# Reworking a Helical Minibinder Against a Phage Tail Protein

The surface covered here lies mostly on neighbouring strands of a Pseudomonas phage tail protein, perhaps one domain of it. It has a greasy patch, a scatter of acidic and basic side chains, and a flanking loop near the start of the chain.

Target sequence: MSNPTPKSAGTFSLAIDNNNPVAFQLVVAFEEPNHIRITGEREEWGEQVKRMEFHLAKTITGGRYYLNSPEVKLVKAVSDWVNTKYQVKTLTLDINADHTTRHIVGQFQFTADEIDSQGSGIGITGKGDFNIEYS

Starting binder, 94 residues: SIERSNATSAEKAAFLAEVQAVYEDGKARGKARPYARAFARSFTIPELERNLAILVELQEETEVGSEEWEMLTLFIVLHQFFLVSGKRAEAARQ

Folding the sequences together gives this model.
């Protein structure tokens, strides 16, 4: 395999706008009291999106979900650029989940606007996927 | 997976202060993640489990997107990483 060795939980990649997909180097998936947290984080500094994070219902089943779906408790894209904060505005998330094996595969697409961009309409589209085993 | 902590409010506050101090020290040097990583790496599996429970509980009281929320996420993720890595290494010695 030419892809990076998975770090703890599996794979998680993200493409911003029309750029090539980039894999997160730190991939963690963990069952917490109120949700399953799936996190991808880049080890490099200065990245437009250094962390992508999902909080999903512990009982999530296979299907298509949206930003307002109760099973999607949080979706967050975090920038390492100074004074840049994103608000996710739309999300499509296609899930396959097997809680017996603790395995979740997702494909997603989102749009996000910059908070406090003075109404310039600055925003991003992100799309990616994760394939993880949560602890 | 984790359970709720048995920590008192005072214990949680003390731990938060310690986390905040590590974060601010690292941030002042442009090294917040390396410092948080070193902090999390220093703990045993039982300590990681206890710390993680406290961090998640603290984050439940925090505004999503605030700097404190982001700091807590960084420490949570690194604790989860070392906990899973540690448990895999422990299982491999069986």
């Amino acid at each position: 395999m030419s892809n990076p060795t998975p770090k703890s939980a599996g794979t998680f990649s993200l493409a911003i706008d029309n750029n090539n997909p980039v894999a997160f180097q730190l991939v963690v998936a963990f069952e917490e009291p109120n949700h399953i947290r799936i996190t991808g984080e880049r080890e490099e500094w200065g990245e437009q999106v250094k962390r992508m994070e999902f909080h999903l219902a512990k009982t999530i089943t296979g299907g298509r979900y949206y930003l307002n779906s109760p099973e999607v408790k949080l979706v967050k894209a975090v920038s390492d650029w100074v004074n840049t904060k994103y608000q996710v505005k739309t999300l499509t998330l296609d899930i396959n989940a097997d809680h017996t094996t603790r395995h979740i595969v997702g494909q997603f697409q989102f749009t996000a606007d910059e908070i406090d961009s003075q109404g310039s309409g600055i925003g991003i589209t992100g799309k990616g996927d994760f394939n993880i085993e949560y602890s | 997976s984790i359970e709720r902590s048995n920590a008192t409010s005072a214990e949680k506050a003390a731990f938060l202060a310690e986390v905040q101090a590590v974060y601010e020290d690292g941030k002042a040097r442009g090294k917040a993640r390396p410092y948080a990583r070193a902090f999390a790496r220093s703990f045993t599996i039982p300590e990681l489990e206890r710390n993680l429970a406290i961090l998640v509980e603290l984050q439940e009281e925090t505004e999503v997107g605030s700097e404190e929320w982001e700091m807590l996420t960084l420490f949570i993720v690194l604790h989860q990483f070392f906990l899973v890595s540690g448990k895999r290494a422990e299982a491999a010695r069986q």

On the target, L26, V28 and F30 form the greasy patch. E31, E32, E41, E43 and E53 supply negative charge, R37, R51 and K76 positive charge, and P6 to A9 the loop. The binder meets them with its first residues and helices 2, 3 and 4. No binding was measured: the structures and every effect on affinity are a model's predictions. Each mutant is compared with the working design and replaces it only if predicted to bind better.

## A32->W/Q80->Y

With A32->W/Q80->Y installed, the binder is predicted to prove a far inferior binder. Binder A32, on helix 2, touches nothing on the target; W32 reaches target W45. On helix 4, Q80 packs against V28 and F30 and hydrogen-bonds to E32. Y80 keeps the packing and bonds instead to S135 and the backbone of A29. Elsewhere, E60 loses its hydrogen bond to N34, E70 its salt bridge with R51, and L83 its packing on F30. Perhaps the bulky rings disturb their neighbours, though the pair cannot be separated.

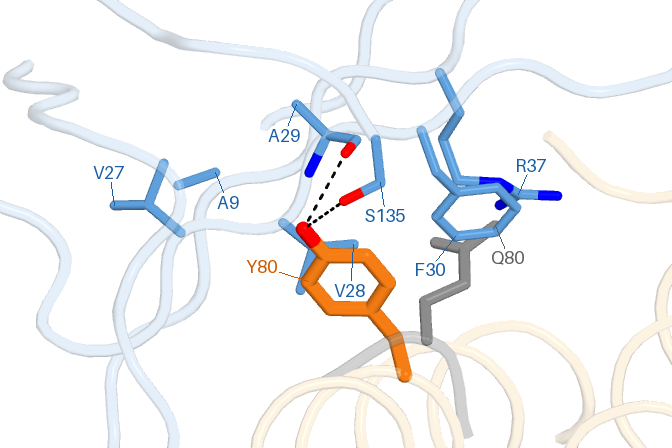
Close-up of Q80->Y, with the old side chain gray, the new one orange and target residues, including V28, F30 and S135, blue. Here and below, any dashes link polar atoms that lie close in one sampled model; the description keeps to bonds found in a majority of the models.

## G65->A/V77->A

Here is what G65->A/V77->A does to this binder: it lowers predicted affinity sharply. Binder V77, on helix 4, packs on L26, V28 and T39, while G65 sits in a loop near K76 and K85. The model finds no trustworthy placement for the mutant, so there are no new contacts to read. Alanine offers less greasy surface than valine, a likely handicap at 77, but G65->A may contribute too.

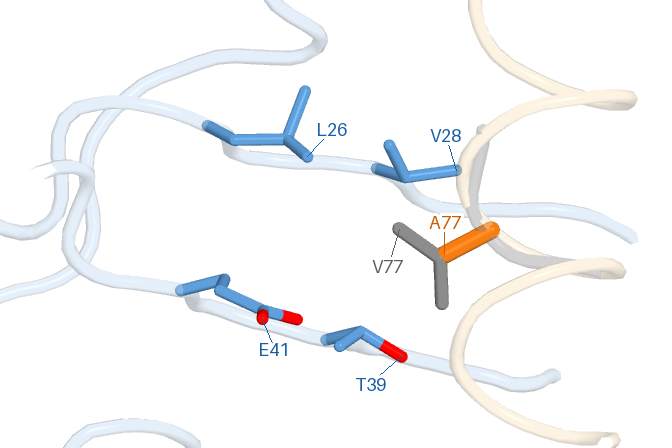
Close-up of V77->A with target residues L26, V28, T39 and E41.

## T73->R/V84->N

The binding call on mutation T73->R/V84->N is a prediction of much weaker binding than the working design. Both positions are on helix 4: T73 packs on target R51, and V84 on F30. The mutant's pose is too uncertain to interpret. The swaps would put a positive charge near R51 and a polar amide against F30, and either mismatch could plausibly hurt.

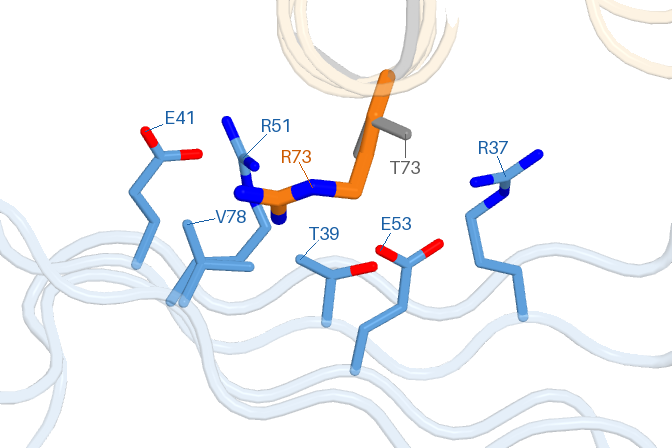
Close-up of T73->R, laid onto the earlier design's pose, with target residues including R37, R51 and E53.

## R4->S/T73->D

If the binder is given R4->S/T73->D, it will likely bind the target better, by the model's estimate. R4, in the leading loop, only grazes P33 and N34, and S4 touches nothing. D73 replaces threonine's packing on R51 with salt bridges to target R37 and R51, despite sitting close to the like-charged E53. E70 gives up its own salt bridge with R51, and L52 its packing on F30. An acid facing two arginines is a reasonable explanation, though R4->S is not tested alone. Both swaps enter the working design.

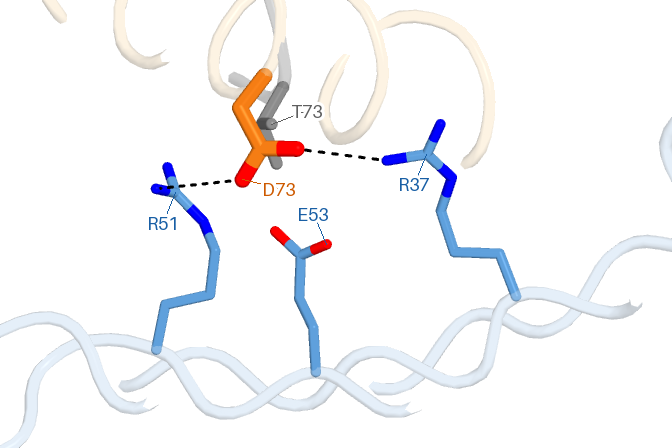
Close-up of T73->D with target residues R37, R51 and E53.

## V56->K/L83->Y

V56->K/L83->Y in the binder is expected to lower affinity for the target by a wide margin. V56, on helix 3, packs on E32 and P33; L83, on helix 4, packs on F30. The mutant has no reliable pose. Charge does not explain the result, since a lysine near E32 could even be favourable. Tyrosine's extra bulk at 83 may be a problem, but that remains a guess.

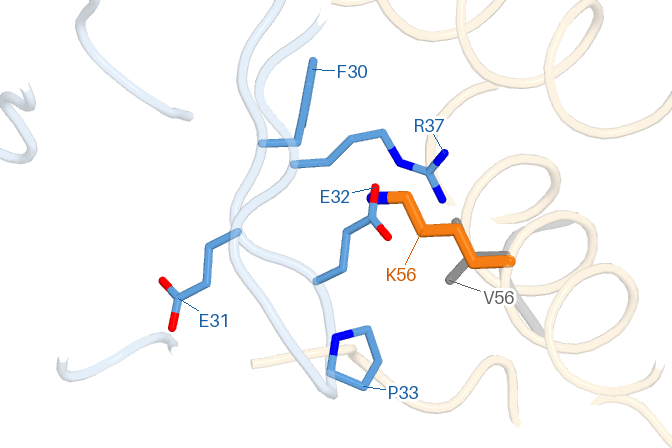
Close-up of V56->K, laid onto the earlier design's pose, with target residues including F30, E32 and P33.

## G65->D/W69->E

The comment attached to G65->D/W69->E is that it seems, in the model, to hurt binding badly. W69, on helix 4, lies against target L74 and K76; E69 reaches neither. The loop residue at 65 makes no contact before or after. New contacts form around helix 2, including a salt bridge from the binder's R37 to target E43, but they do not rescue the prediction. The likeliest loss is tryptophan's broad greasy surface.

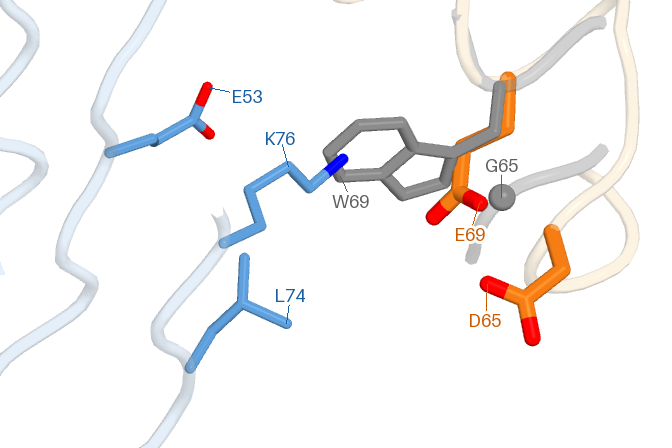
Close-up of W69->E and G65->D with target residues E53, L74 and K76.

## Q80->F/F81->Y

With Q80->F/F81->Y installed, the binder is predicted to prove much inferior. F80 still packs on V28 and F30 but drops glutamine's hydrogen bond to E32. Y81 keeps F81's contact with L26 and adds K7. Meanwhile I2 leaves E32, I76 leaves target R37, and L83 leaves F30. As the local packing survives, the added bulk at 80 may be upsetting the residues around it.

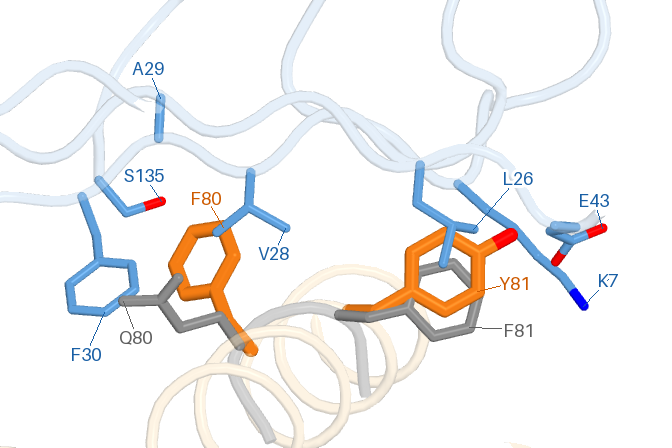
Close-up of Q80->F and F81->Y with target residues including K7, L26, V28 and F30.

## I2->V/V84->F

Here is what I2->V/V84->F does to this binder: it raises predicted affinity. V2, near the start of the chain, retains the backbone-to-backbone hydrogen bond with E31 and packs on E32 and P33, no longer on F30. On helix 4, V84 touched F30 alone; F84 also covers K7, S8 and A9. R33 now packs on E41 and E43. The larger aromatic surface at 84 probably helps, although the swaps were made together. Both are carried forward.

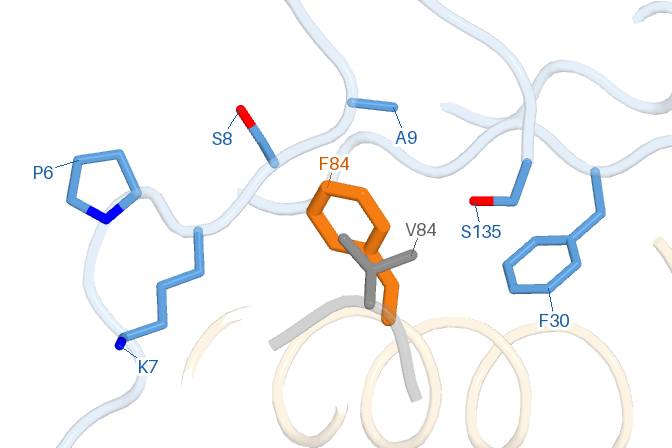
Close-up of V84->F with target residues including K7, S8, A9 and F30.

## D73->L/L74->P

The binding call on mutation D73->L/L74->P is predicted to be far weaker than the working design. D73 forms salt bridges with target R37, R51 and K76, while the binder's L74 only brushes R51. No dependable pose emerges. Leucine cannot answer those positive charges, and proline tends to disrupt a helix; which matters more is unresolved.

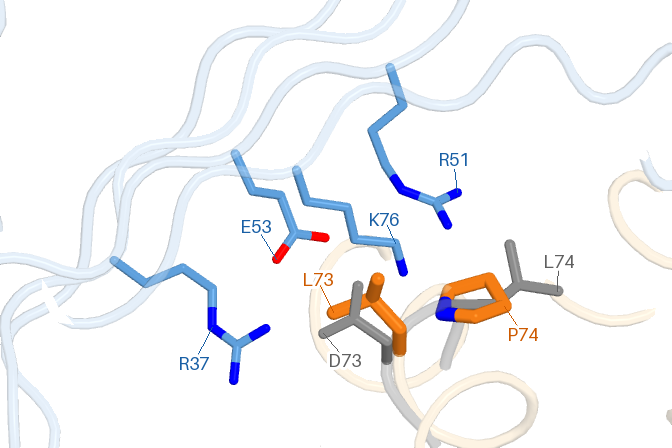
Close-up of D73->L and L74->P, laid onto the earlier design's pose, with target residues R37, R51, E53 and K76.

## F81->L/L83->I

If the binder is given F81->L/L83->I, it will likely bind the target worse, the model suggests. The direct contacts hardly explain this: L81 still packs on L26 and V28 and gains K7, and I83 remains on F30. The losses are nearby, where F84 comes away from F30 and R33 stops packing on E41 and E43. Changed side-chain shape may be loosening the neighbouring fit.

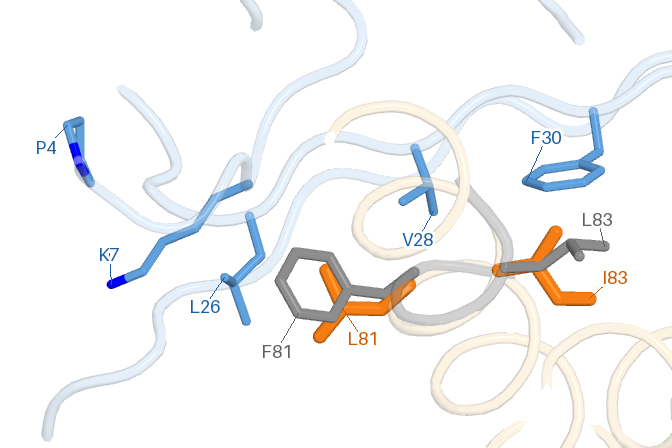
Close-up of F81->L and L83->I with target residues including K7, L26, V28 and F30.

## V77->H/L78->H

V77->H/L78->H in the binder is expected to lower affinity for the target greatly. V77 packs on T39, and the binder's L78 lies loosely by L26 and E41. The model cannot place this mutant with confidence. Two polar rings replacing greasy side chains on helix 4 are a plausible cause, with no way to divide the blame.

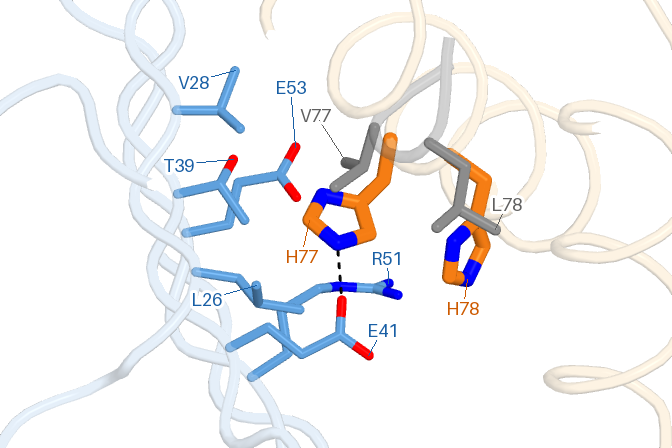
Close-up of V77->H and L78->H with target residues including L26, V28, T39 and E41.

## Q80->G/A89->E

The comment attached to Q80->G/A89->E is that it seems, by prediction, to help binding. G80 merely skims V28 and F30, giving up glutamine's packing and its bond to E32. Near the end of helix 4, E89 comes within light reach of K7, where A89 touched nothing. Around them V2 regains F30, V56 packs on P33, and W69 reaches H55, while Q59 loses its hydrogen bond to target R37. Removing bulk at 80 may let neighbours settle better; E89 may also help through its charge. Both swaps join the working design.

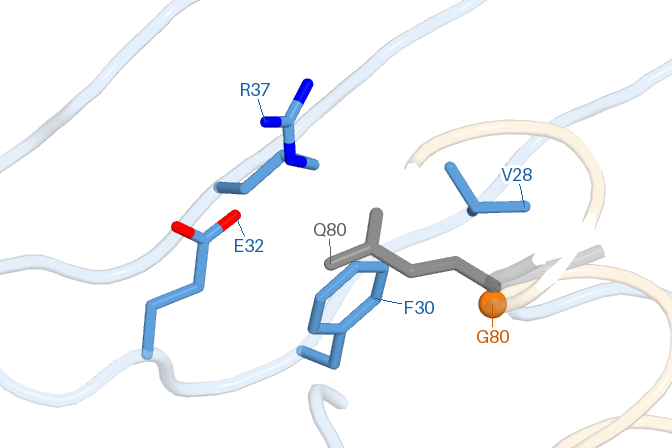
Close-up of Q80->G with target residues V28, F30, E32 and R37.

## K27->R/E89->H

With K27->R/E89->H installed, the binder is predicted to prove inferior. Position 27, on helix 1, is off the interface with either side chain. H89 loses E89's light touch on K7. Farther away, the salt bridges from R33 to E43 and from E70 to R51 disappear, as does W69's contact with H55. Losing the acid near K7 may contribute, but does not obviously account for those distant changes.

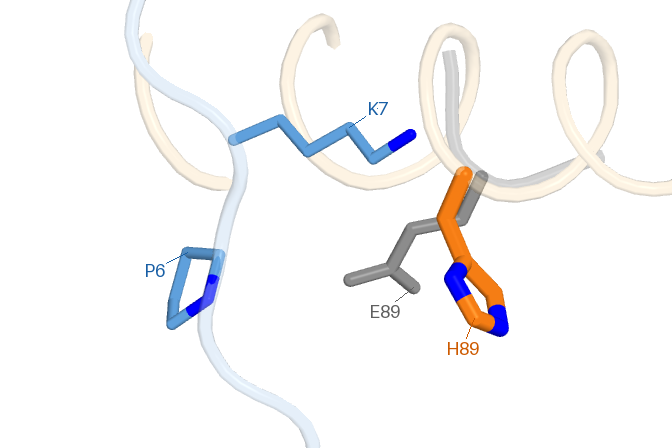
Close-up of E89->H with target residues P6 and K7.

## Y23->F/R33->K

Here is what Y23->F/R33->K does to this binder: it keeps predicted affinity about unchanged. Y23, on helix 1, only grazes V82, and F23 misses it. On helix 2, R33 bridges E41 and E43 and packs on W81; K33 keeps both salt bridges but not the tryptophan. The preserved positive charge probably explains the tolerance. The working design stays as it was.

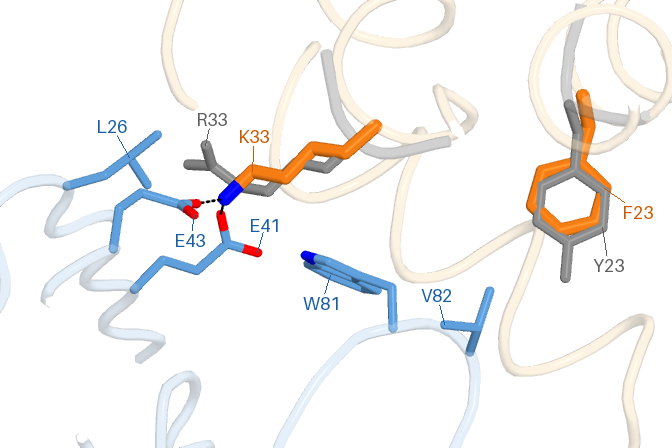
Close-up of R33->K and Y23->F with target residues L26, E41, E43, W81 and V82.

## L52->P/F84->M

The binding call on mutation L52->P/F84->M is a predicted large loss relative to the working design. L52, on helix 3, packs on F30, but P52 does not. F84 packs on F30 and S135; M84 turns to A9 and V28. R33 loses its salt bridge with E43, and R88 its hydrogen bond to the backbone of K7. Proline's poor fit within a helix is one likely cause, and losing the ring at 84 may be another.

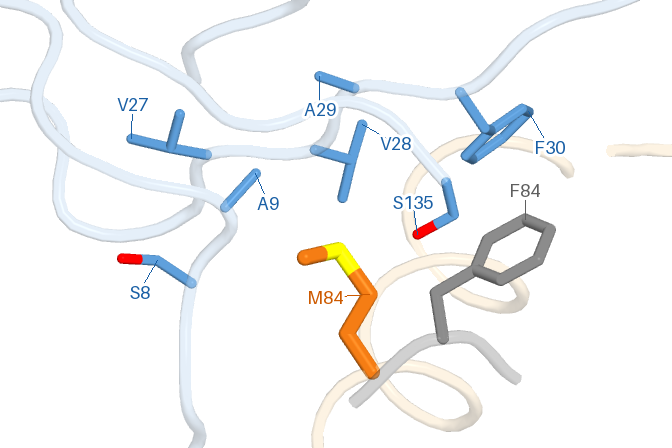
Close-up of F84->M with target residues including A9, V28, F30 and S135.

## L52->V/R88->K

If the binder is given L52->V/R88->K, it will likely bind the target far worse, according to the model. V52 still packs on F30, with a smaller side chain. Near the end of helix 4, R88 hydrogen-bonds to the backbone of P6 and K7, whereas K88 only packs on K7. Losing those bonds is the clearest local change, but the valine could share responsibility.

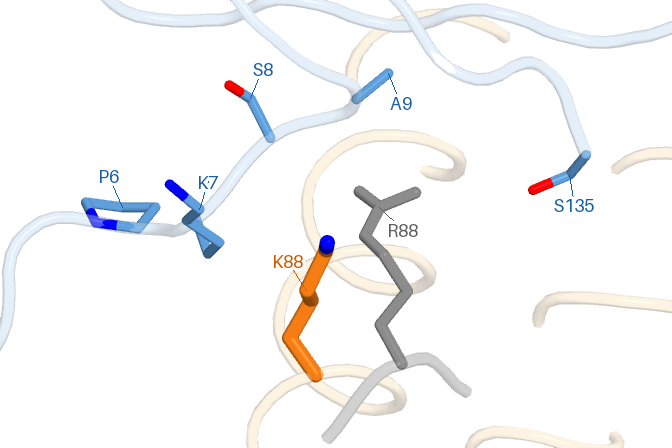
Close-up of R88->K with target residues P6, K7, S8, A9 and S135.

## Y23->H/E89->D

Y23->H/E89->D in the binder is expected to leave affinity for the target about intact. H23 grazes V82 just as Y23 does. D89 stays lightly in touch with K7 and also brushes T5. Keeping the negative charge at 89 fits the small effect. Neither swap is adopted.

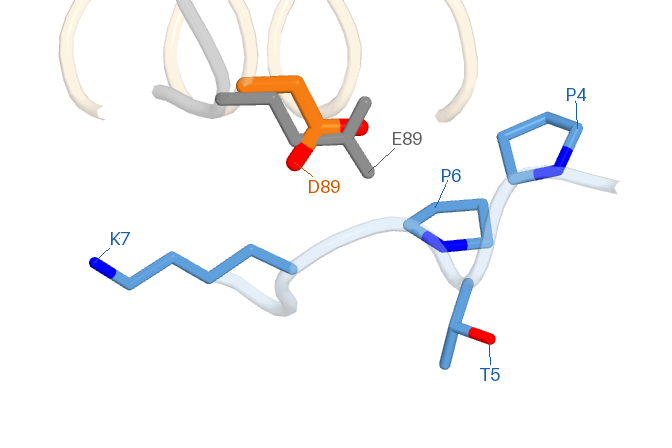
Close-up of E89->D with target residues P4, T5, P6 and K7.

## S1->M/Q59->A

The comment attached to S1->M/Q59->A is that it seems, in prediction, to matter little for binding. M1 packs on E31 as S1 does. On helix 3, Q59 makes only a glancing contact with target R37, and A59 makes none. With so little contact at stake, the near-neutral result is unsurprising. The working design again stands.

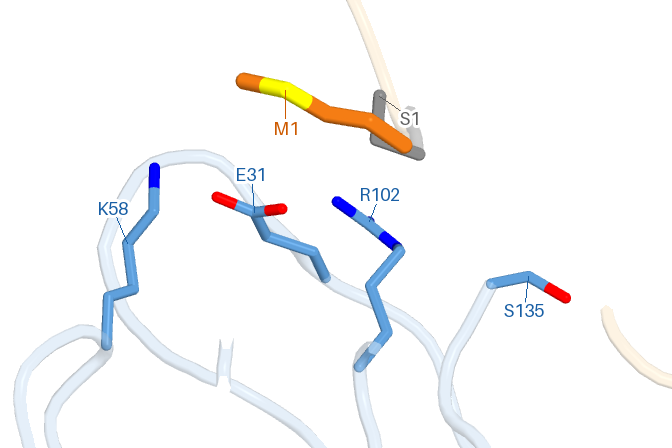
Close-up of S1->M with target residues E31, K58, R102 and S135.

## G80->F/S85->Y

With G80->F/S85->Y installed, the binder is predicted to prove far inferior. F80 packs firmly on V28 and F30, yet the binder shifts on the target. Y85 loses S85's contact with K7, L52 leaves F30, and the salt bridges from R33 to E43 and E70 to R51 break. R33 ends up beside the like-charged K50. Bulk on helix 4 may be forcing the shift, though either swap could be responsible.

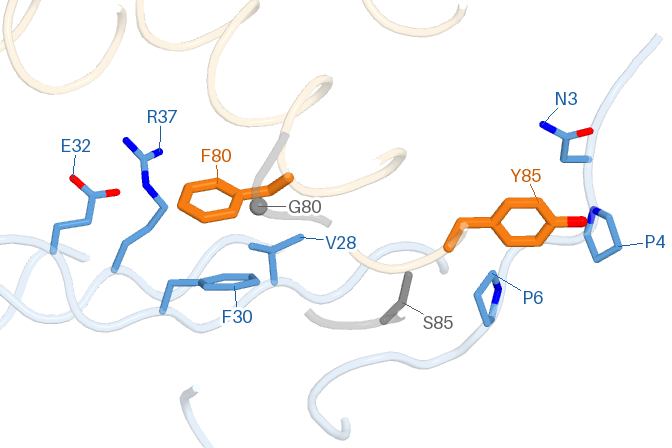
Close-up of G80->F and S85->Y with target residues including P6, V28, F30 and E32.

## The Design That Remains

The best design is the one formed by Q80->G/A89->E, which also carries R4->S, T73->D, I2->V and V84->F. It is predicted to bind far better than the starting binder.

Final sequence: SVESSNATSAEKAAFLAEVQAVYEDGKARGKARPYARAFARSFTIPELERNLAILVELQEETEVGSEEWEMLDLFIVLHGFFLFSGKREEAARQ

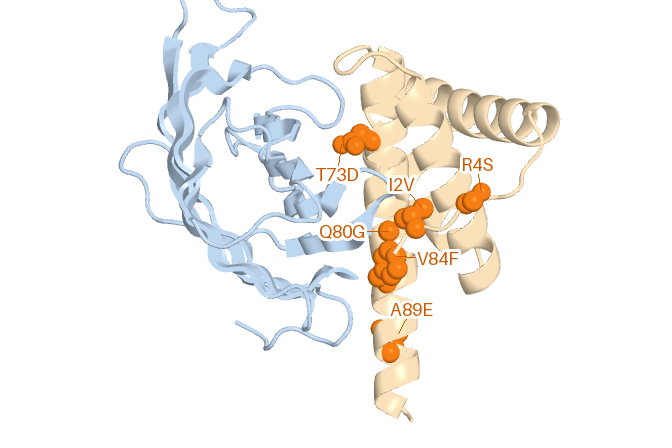
The whole final complex, with the target pale blue, the binder pale orange, and the side chains that differ from the start shown as orange spheres.

## What This Target Wants From a Binder

The predictions favor a greasy helix 4 over the L26, V28 and F30 patch. There V77, F81, L83 and F84 are best left as they are: every swap tried from them came out worse, though always with a partner. Phenylalanine is the favored choice at 84, where it can cover F30 and the nearby loop. W69 is best kept aromatic, over L74 and K76. On helix 3, L52 belongs against F30, and V56 beside E32 and P33 is the safer choice.

Charge should answer charge. An acid at 73 suits target R37 and R51, while arginine and leucine there both came with poor predictions. A base at 33 suits E41 and E43, and lysine seems to serve about as well as arginine. At 89, either acid is tolerated near K7, while histidine came with a weaker prediction. R88 looks worth keeping for its hydrogen bonds to the loop backbone, though its one test also changed L52.

Position 80 calls for restraint. Phenylalanine and tyrosine both pack on the greasy patch, yet every mutant carrying them is predicted to be much worse, while the one carrying glycine is predicted to be better. More contact at one position is therefore not a reliable guide to stronger predicted binding. The predictions also advise against proline within the helices, and suggest that positions 1, 23 and 59 leave room for change.